The target is a NifU family protein from Trebonia, possibly a single domain of it.

Target sequence: MQDIASMLAADGYNLAVEELGHRVALTVSPGPEACEDCLVPKDVFRGIAAHQLGIEGDLIDITYPADLPGYQGSTH

Starting antibody Fv, numbered sequentially along each chain: VH: QVQLVQSGAEVKKPGASVKVSCKASGYTSTNLYMHWVRQAPGQGLEWMGEIRIGRGTTNYNEKFNTRVTMTRDTSTSTVYMELSSLRSEDTAVYYCVLAFGSFGRYDKIYWGQGTTVTVSS VL: DIQLTQSPSFLSASVGDRVTITCSASTSVLFFEWYQQKPGKAPKLLIYTASYLASGVPSRFSGSGSGTEFTLTISSLQPEDFATYYCHQSDLSSSTFGQGTKLEIK

Predicted structure:
Amino acid sequence: MQDIASMLAADGYNLAVEELGHRVALTVSPGPEACEDCLVPKDVFRGIAAHQLGIEGDLIDITYPADLPGYQGSTH
Amino acid sequence: QVQLVQSGAEVKKPGASVKVSCKASGYTSTNLYMHWVRQAPGQGLEWMGEIRIGRGTTNYNEKFNTRVTMTRDTSTSTVYMELSSLRSEDTAVYYCVLAFGSFGRYDKIYWGQGTTVTVSS
Amino acid sequence: DIQLTQSPSFLSASVGDRVTITCSASTSVLFFEWYQQKPGKAPKLLIYTASYLASGVPSRFSGSGSGTEFTLTISSLQPEDFATYYCHQSDLSSSTFGQGTKLEIK
Repeated sequence: MQDIASMLAADGYNLAVEELGHRVALTVSPGPEACEDCLVPKDVFRGIAAHQLGIEGDLIDITYPADLPGYQGSTH
Repeated sequence: QVQLVQSGAEVKKPGASVKVSCKASGYTSTNLYMHWVRQAPGQGLEWMGEIRIGRGTTNYNEKFNTRVTMTRDTSTSTVYMELSSLRSEDTAVYYCVLAFGSFGRYDKIYWGQGTTVTVSS
Repeated sequence: DIQLTQSPSFLSASVGDRVTITCSASTSVLFFEWYQQKPGKAPKLLIYTASYLASGVPSRFSGSGSGTEFTLTISSLQPEDFATYYCHQSDLSSSTFGQGTKLEIK
């Protein structure tokens, strides 16, 4: 996950990782210089994370900036 | 629409340098990477390095690290790749490749038309 | 240094055939792509992140695999698919292309 966190940071995003038993929660939050066009679709991110963590993708909970209450960016 | 236009063909002598330009248009993001990839005649593709356009930071393939320099001019939206101490094996087509982000948008990859560099005695 | 080895290096097939090209990595890779290149043209992205079809690419192209073994499939070969195909990997600081597979249509 460190490589993924470093690449997200280069694009202006913070990655928070929380282990919840056999599940993992990943939160991608924008920083001041976040590049909105630089994020992959959530399903693509899930595949990358599953490979890096060595677990099934359905055990990974992902929160993107657009999932947050009050987000004013693009509408999905 | 994103467009990349490279400078014209070059003919050089061994030991010289070449500087290829790549002018980019049709984007608004500052978090972009320009990669350079070359292809010798009848050969495969070889990655040379990248420059992060917004910050100007570079990352070079170790094979070229002592001979390659990548720079940018944000006022003209142009990236430059300079290769020094040219040898005949540097004869190739040189492509600039624009990528959005270091991670997230690899489906947004744009190639220039290529610049032929010929190194001959 | 990560090496990518494509198989086969050369392939001859007929229109309508199902074609499979494989790419083997010397170690697990982070990002994986397939490119198509026609003579005199820049490479064109077909598949990114091993299995996702790039915009405007016909659905007869598909990608699969993970870790060290990857496959490009063309389900029904068309005359315009004559090209050389390259696999590609990248990580934080490096990028490698496979040696290429030349596909000839008969």

Every structure and outcome here is a computed prediction, not a laboratory measurement.

Round 1 changes heavy-chain Ser102 to Arg, light-chain Phe31 to Tyr and light-chain Tyr52 to Asp. Ser102, in CDR-H3, hydrogen-bonds to target Met7 and Asp11, while Phe31 and Tyr52 rest on target Met7 and Val44, respectively. In silico, these substitutions should lower affinity. The variant has no reliable pose, so the cause is unclear, and the starting design remains the baseline.

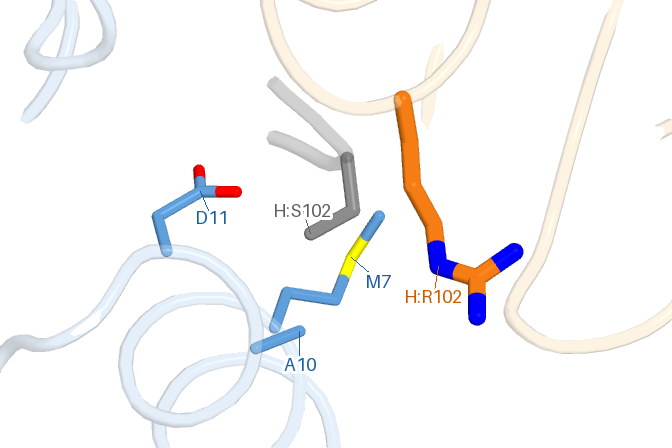
Heavy-chain Ser102 to Arg, overlaid on the earlier pose near target Met7, Ala10 and Asp11, with the old side chain gray, the new one orange and target residues blue. In every panel, a dashed line is a polar contact in that particular model; a bond that most other predictions lack is treated as absent in the text.

Round 2 takes heavy-chain Ser29 to Ala, heavy-chain Gly54 to Arg and light-chain Leu30 to Ile. Ser29 grazes target Cys35, Gly54 has no consistent partner, and Leu30 brushes target Asp3, Met7 and Gln52. The set is a predicted gain for binding and becomes the baseline. Ala29 settles against target Asp37, Ile30 stays peripheral, and Arg54, in CDR-H2, forms a salt bridge with target Glu33. A positive charge plausibly suits this acidic loop, though its share of the gain is not isolated.

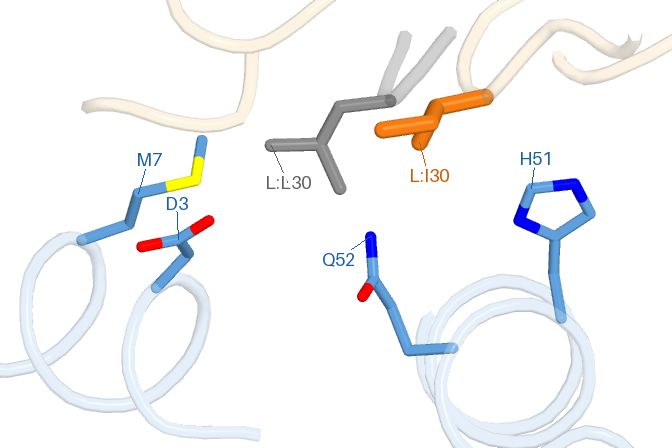
Light-chain Leu30 to Ile, with target Asp3, Met7, His51 and Gln52.

Round 3 alters CDR-H3: heavy-chain Ala99 to Gln, Phe100 to Pro and Ser102 to Ala. Ala99 has no regular contact, Phe100 lies against target Asp37, and Ser102 engages target Met7 and Asp11. The variant is a keeper, predicted to bind better. Gln99 stays off the target and Pro100 only skims target Cys38. Ala102 retains the Met7 packing and a backbone hydrogen bond to Asp11, so the serine hydroxyl seems dispensable. Proline may stiffen the loop in a useful shape.

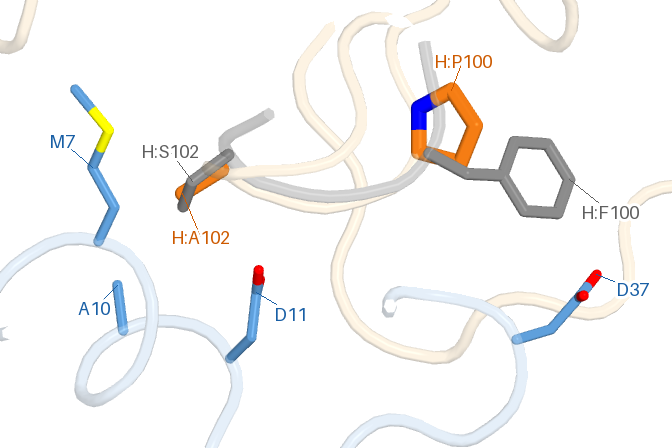
Heavy-chain Ser102 to Ala and Phe100 to Pro, with target Met7, Ala10, Asp11 and Asp37.

Round 4 changes heavy-chain Gly101 to Leu, Phe103 to Ser and Gly104 to Leu. Both glycines lightly touch target Cys38, while Phe103 sits among target Ile4, Met7, Leu8, Val40, Phe45 and Ile48. Adding these substitutions should make binding much weaker, and the baseline stays. No dependable pose emerges. Removing the ring from its hydrophobic pocket and crowding the loop on either side could each contribute.

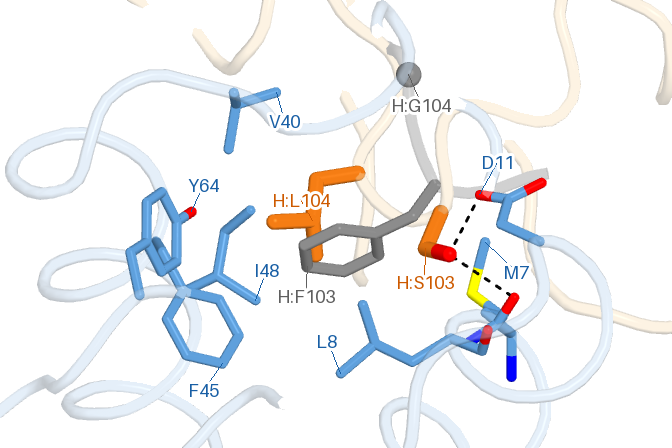
Heavy-chain Phe103 to Ser and Gly104 to Leu, with target Met7, Leu8, Asp11, Val40, Phe45 and Ile48.

Round 5 pairs heavy-chain Arg55 to Tyr with heavy-chain Tyr106 to Arg. Arg55 has a salt bridge to target Glu33, and Tyr106 makes no lasting contact. On this prediction, the pair would make binding stronger, so both carry forward. Tyr55 hydrogen-bonds to Glu33, Arg106 remains off the target, and light-chain Phe31 gains contact with target Val40. With Arg54 next door, a second positive charge may be unnecessary. Arg106 could also help at a distance, since the target is acidic.

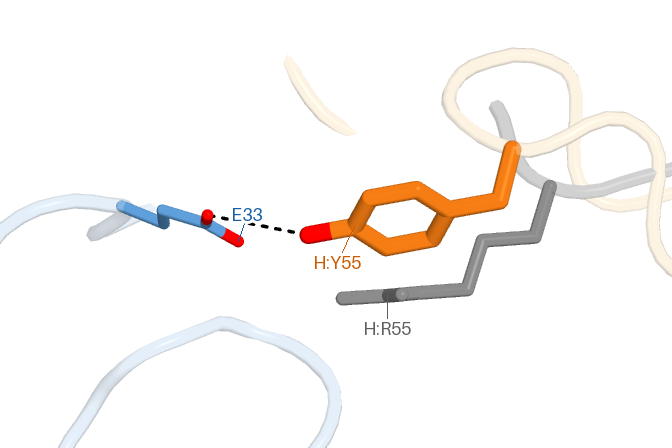
Heavy-chain Arg55 to Tyr, with target Glu33.

Round 6 tries heavy-chain Asn31 to Arg, light-chain Ser28 to Arg and light-chain Leu92 to Phe. Asn31, in CDR-H1, hydrogen-bonds to target Ala10 and Asp11 and leans on Cys35. Ser28 grazes target His51, and Leu92 meets target Ser6. Predicted binding after these changes: reduced, tentatively, so the baseline holds. Arg28 reaches the backbone of target Gln52 and Phe92 broadens its packing. Arg31 forms a salt bridge with target Glu33, but the asparagine's hydrogen bonds disappear, as do those from heavy-chain Arg54 and Tyr55 to Glu33. It may be competing for an occupied partner.

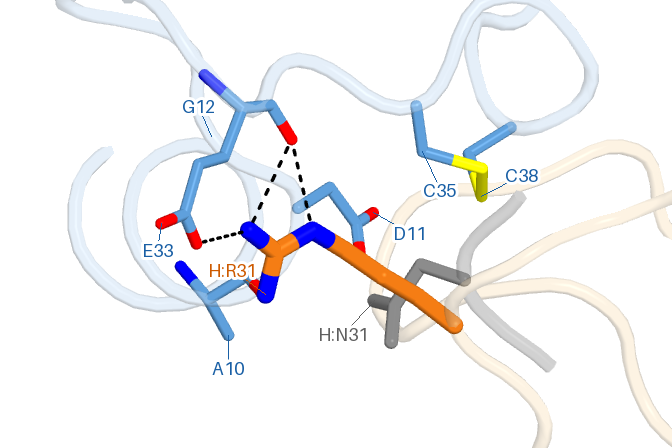
Heavy-chain Asn31 to Arg, with target Ala10, Asp11, Glu33 and Cys35.

Round 7 changes heavy-chain Gly101 to Asn, heavy-chain Arg105 to Asp and light-chain Ile30 to Tyr. Gly101 skims target Asp11 and Cys38, Arg105 bonds backbone to backbone with Cys38 and touches Leu39, and Ile30 lies on target Met7 and Ile48. In silico, the combination should lower affinity sharply, and it is set aside. Asn101 and Tyr30 add hydrogen bonds to target Cys38 and Asp3, respectively, but Asp105 loses Leu39 and several CDR-H1 contacts vanish. A negative charge near target Asp37 is one plausible cost.

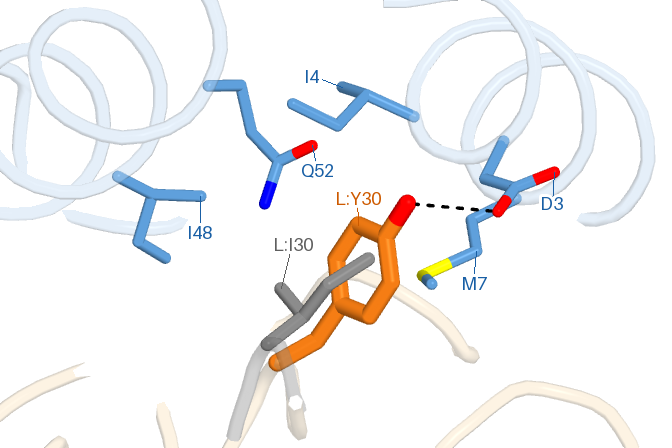
Light-chain Ile30 to Tyr, with target Asp3, Ile4, Met7, Ile48 and Gln52.

Round 8 returns heavy-chain Ala29 to Ser and changes heavy-chain Arg105 to Gly. Ala29 now only brushes target Cys35 through Cys38, while Arg105 holds Cys38 and Leu39. The pair is a large predicted loss for binding and is discarded. Ser29 behaves much like the alanine, whereas Gly105 merely grazes target Asp37. Losing arginine's long, charged side chain is the likelier cause.

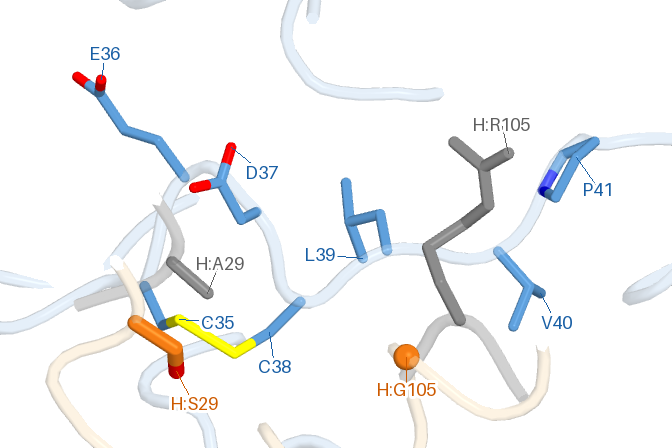
Heavy-chain Arg105 to Gly and Ala29 to Ser, with target Cys35 through Pro41.

Round 9 takes heavy-chain Ala102 to Phe and Arg105 to Val. Ala102 contacts target Met7 and Asp11, and Arg105 contacts target Cys38 and Leu39. This variant is one to drop, predicted to bind far worse. Phe102 finds no new partner for its bulk, and Val105 lacks the Cys38 backbone bond. Acidic, minimal and branched replacements for Arg105 have all fared badly, suggesting that its reach and charge matter, although each came with other substitutions.

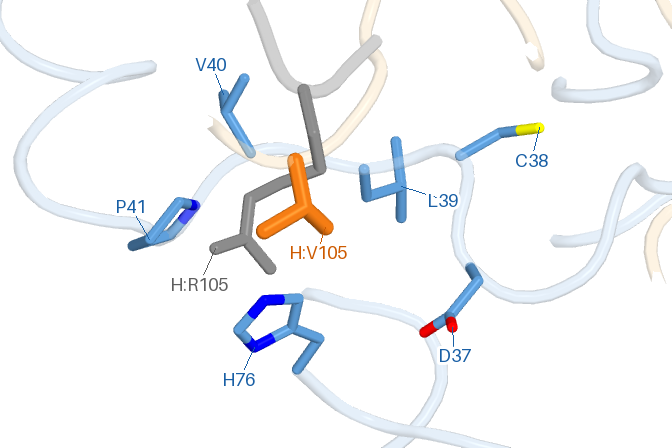
Heavy-chain Arg105 to Val, with target Asp37 through Pro41.

Round 10 changes heavy-chain Pro100 to Leu and Ala102 to Gly. Pro100 has only a glancing contact with target Cys38, and Ala102 sits against target Met7 and Asp11. Adding both should make binding much weaker, so neither is kept. The model cannot place the variant with confidence. Both substitutions free the backbone, which may leave CDR-H3 less able to hold its shape.

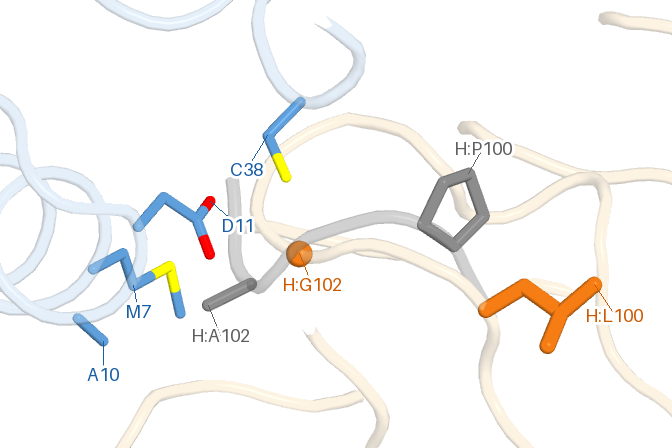
Heavy-chain Ala102 to Gly and Pro100 to Leu, with target Met7, Ala10, Asp11 and Cys38.

Round 11 changes only heavy-chain Thr30 to Trp. The threonine hydrogen-bonds to the backbone of target Glu36. On this prediction, the substitution would make binding little different, and the baseline is retained. Trp30 lies against target Cys35 and bonds to the Glu33 backbone, while heavy-chain Arg54 and Tyr55 lose hydrogen bonds to Glu33. Gains and losses appear to cancel.

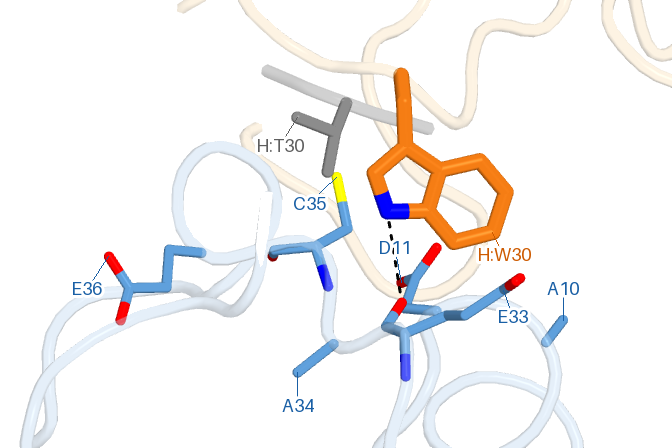
Heavy-chain Thr30 to Trp, with target Glu33 through Glu36.

Round 12 changes light-chain Asp91 to Lys in CDR-L3, where the aspartate just reaches target Met7. Predicted binding after the substitution: improved, tentatively, making this the baseline. Lys91 lies along target Asp3 and Met7 and forms a salt bridge with Asp3, while heavy-chain Arg105 shifts from target Leu39 to Pro41. The charge reversal probably turns repulsion into attraction, with lysine's carbon chain supplying extra packing.

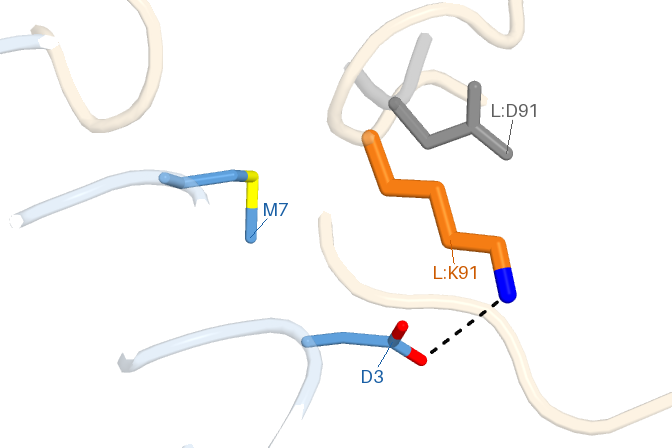
Light-chain Asp91 to Lys, with target Asp3 and Met7.

Round 13 tests heavy-chain Gly104 to Leu alone. The glycine makes faint contact with target Asp11, Cys38 and Val40. In silico, this should lower affinity greatly, so glycine stays. Leu104 presses against target Asp11, Cys38 and Leu39, but heavy-chain Thr28, Asn31 and Arg54 each lose a contact with the target's acidic loop. The side chain probably wedges that loop away, and it could account for much of the loss in round 4.

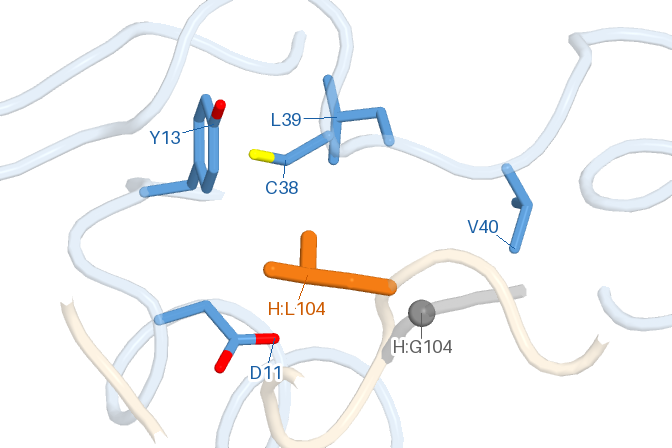
Heavy-chain Gly104 to Leu, with target Asp11, Cys38, Leu39 and Val40.

Round 14 changes heavy-chain Thr28 to Ser, Asn31 to Asp and Phe103 to Ser. Thr28 hydrogen-bonds to target Asp37, Asn31 bonds to target Ala10 and Asp11, and Phe103 fills the hydrophobic pocket. The set is a large modelled loss for binding and is not kept. Ser28 and Asp31 lose those bonds. Ser103 adds one to Asp11 but gives up target Ile4, Val40, Phe45 and Ile48. An underfilled pocket and an acid beside Asp11 are both likely penalties.

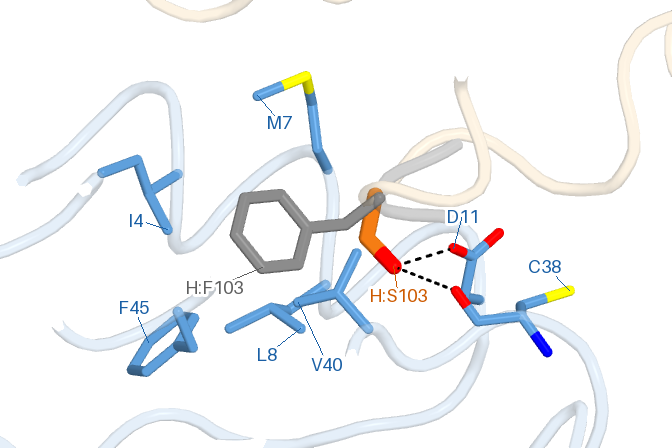
Heavy-chain Phe103 to Ser, with target Ile4, Met7, Leu8, Asp11, Val40 and Phe45.

Round 15 changes heavy-chain Thr30 to Leu. In the current baseline, Thr30 only skirts target Ala34 and Cys35. The variant shows no clear gain or loss in predicted binding, so threonine remains. Leu30 rests on Cys35, as tryptophan did. This position seems to be a tolerant edge where extra hydrophobic contact buys little.

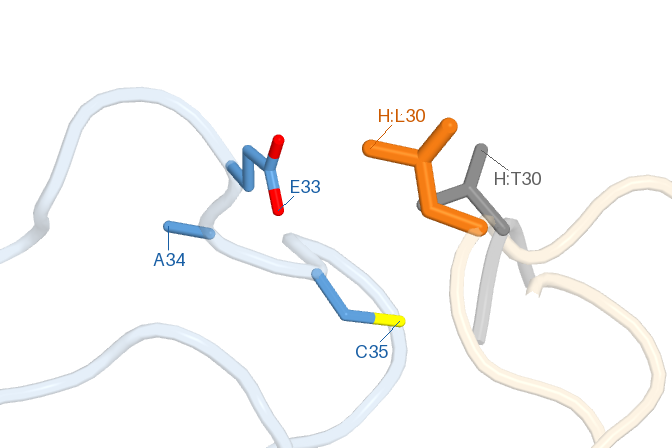
Heavy-chain Thr30 to Leu, with target Glu33, Ala34 and Cys35.

Round 16 takes heavy-chain Asn31 to Thr, light-chain Phe31 to Gly and light-chain Tyr52 to Arg. Asn31 bonds to target Ala10 and Asp11, Phe31 covers target Met7, Val40 and Ile48, and Tyr52 rests on target Val44. Adding the three should make binding much weaker, leaving the baseline in place. Thr31 keeps only its contact with target Cys35, and Gly31 falls out of contact. Light-chain Arg52 retains Val44 and gains a salt bridge to target Asp43, apparently too little to offset the lost bonds and aromatic packing.

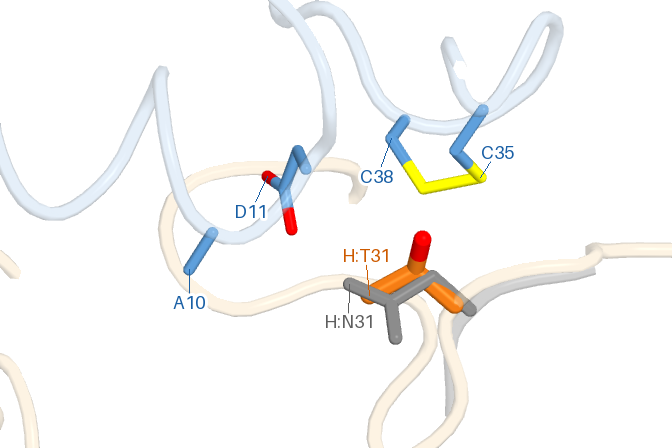
Heavy-chain Asn31 to Thr, with target Ala10, Asp11, Cys35 and Cys38.

Round 17 pairs heavy-chain Pro100 to Leu with light-chain Lys91 to Thr. Pro100 grazes target Cys38, and Lys91 engages target Asp3 and Met7. On this prediction, the pair would make binding far weaker, and it is discarded. Leu100 is as peripheral as the proline, and Thr91 loses the Asp3 salt bridge. That fits round 12, though a looser CDR-H3 may also contribute.

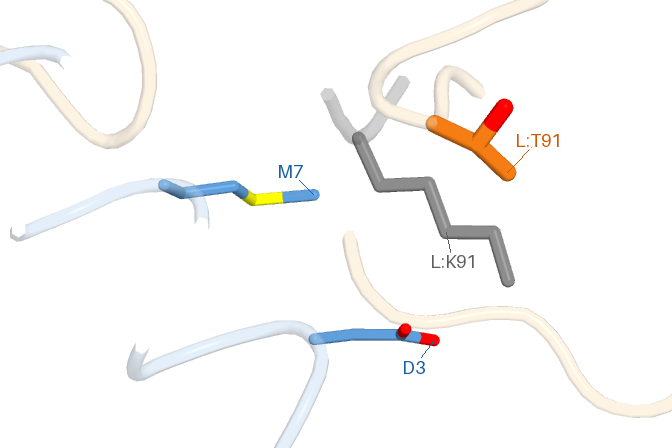
Light-chain Lys91 to Thr, with target Asp3 and Met7.

The best design is the baseline from round 12, which has a confidently modelled interface and is predicted to bind far better than the start. It carries heavy-chain Ala29, Arg54, Tyr55, Gln99, Pro100, Ala102 and Arg106, with light-chain Ile30 and Lys91.

Final sequence: VH: QVQLVQSGAEVKKPGASVKVSCKASGYTATNLYMHWVRQAPGQGLEWMGEIRIRYGTTNYNEKFNTRVTMTRDTSTSTVYMELSSLRSEDTAVYYCVLQPGAFGRRDKIYWGQGTTVTVSS VL: DIQLTQSPSFLSASVGDRVTITCSASTSVIFFEWYQQKPGKAPKLLIYTASYLASGVPSRFSGSGSGTEFTLTISSLQPEDFATYYCHQSKLSSSTFGQGTKLEIK

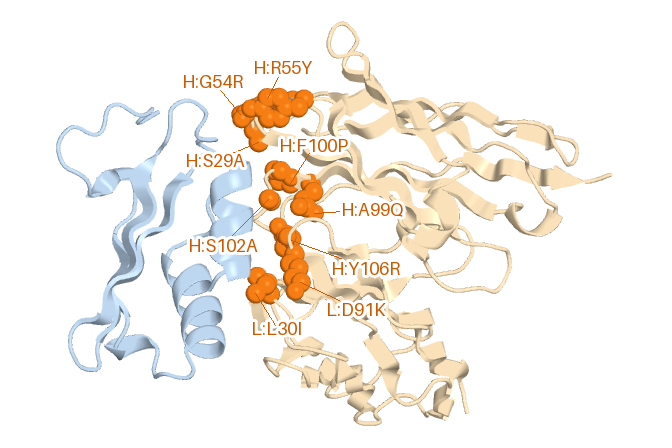
The final complex, with the target pale blue, the binder pale orange and side chains that differ from the start as orange spheres.

Against this target, the predictions favor a hydrophobic center ringed by partners for its acidic residues. Heavy-chain Phe103 supplies a large aromatic ring for the pocket formed by target Ile4, Met7, Leu8, Val40, Phe45 and Ile48. Light-chain Ile30, Phe31, Thr49 and Tyr52 extend the packing across the target's helices.

At the rim, the predictions favor positive side chains at light-chain 91 for target Asp3 and at heavy-chain 54 for target Glu33. Neutral hydrogen-bonding residues suit heavy-chain 28, 31 and 55: Thr for target Asp37, Asn for Ala10 and Asp11, and Tyr for Glu33. In heavy-chain CDR-H3, the preferred pattern is Pro100, small residues at 101 and 102, Gly104 and a long, basic Arg105, although only Gly104 was tested alone.

The changes to avoid are bulk at heavy-chain 104, loss of the central aromatic rings, acids facing the target's acids, and new contacts that displace existing hydrogen bonds. Enlarging heavy-chain 30 is tolerated but brings no predicted benefit.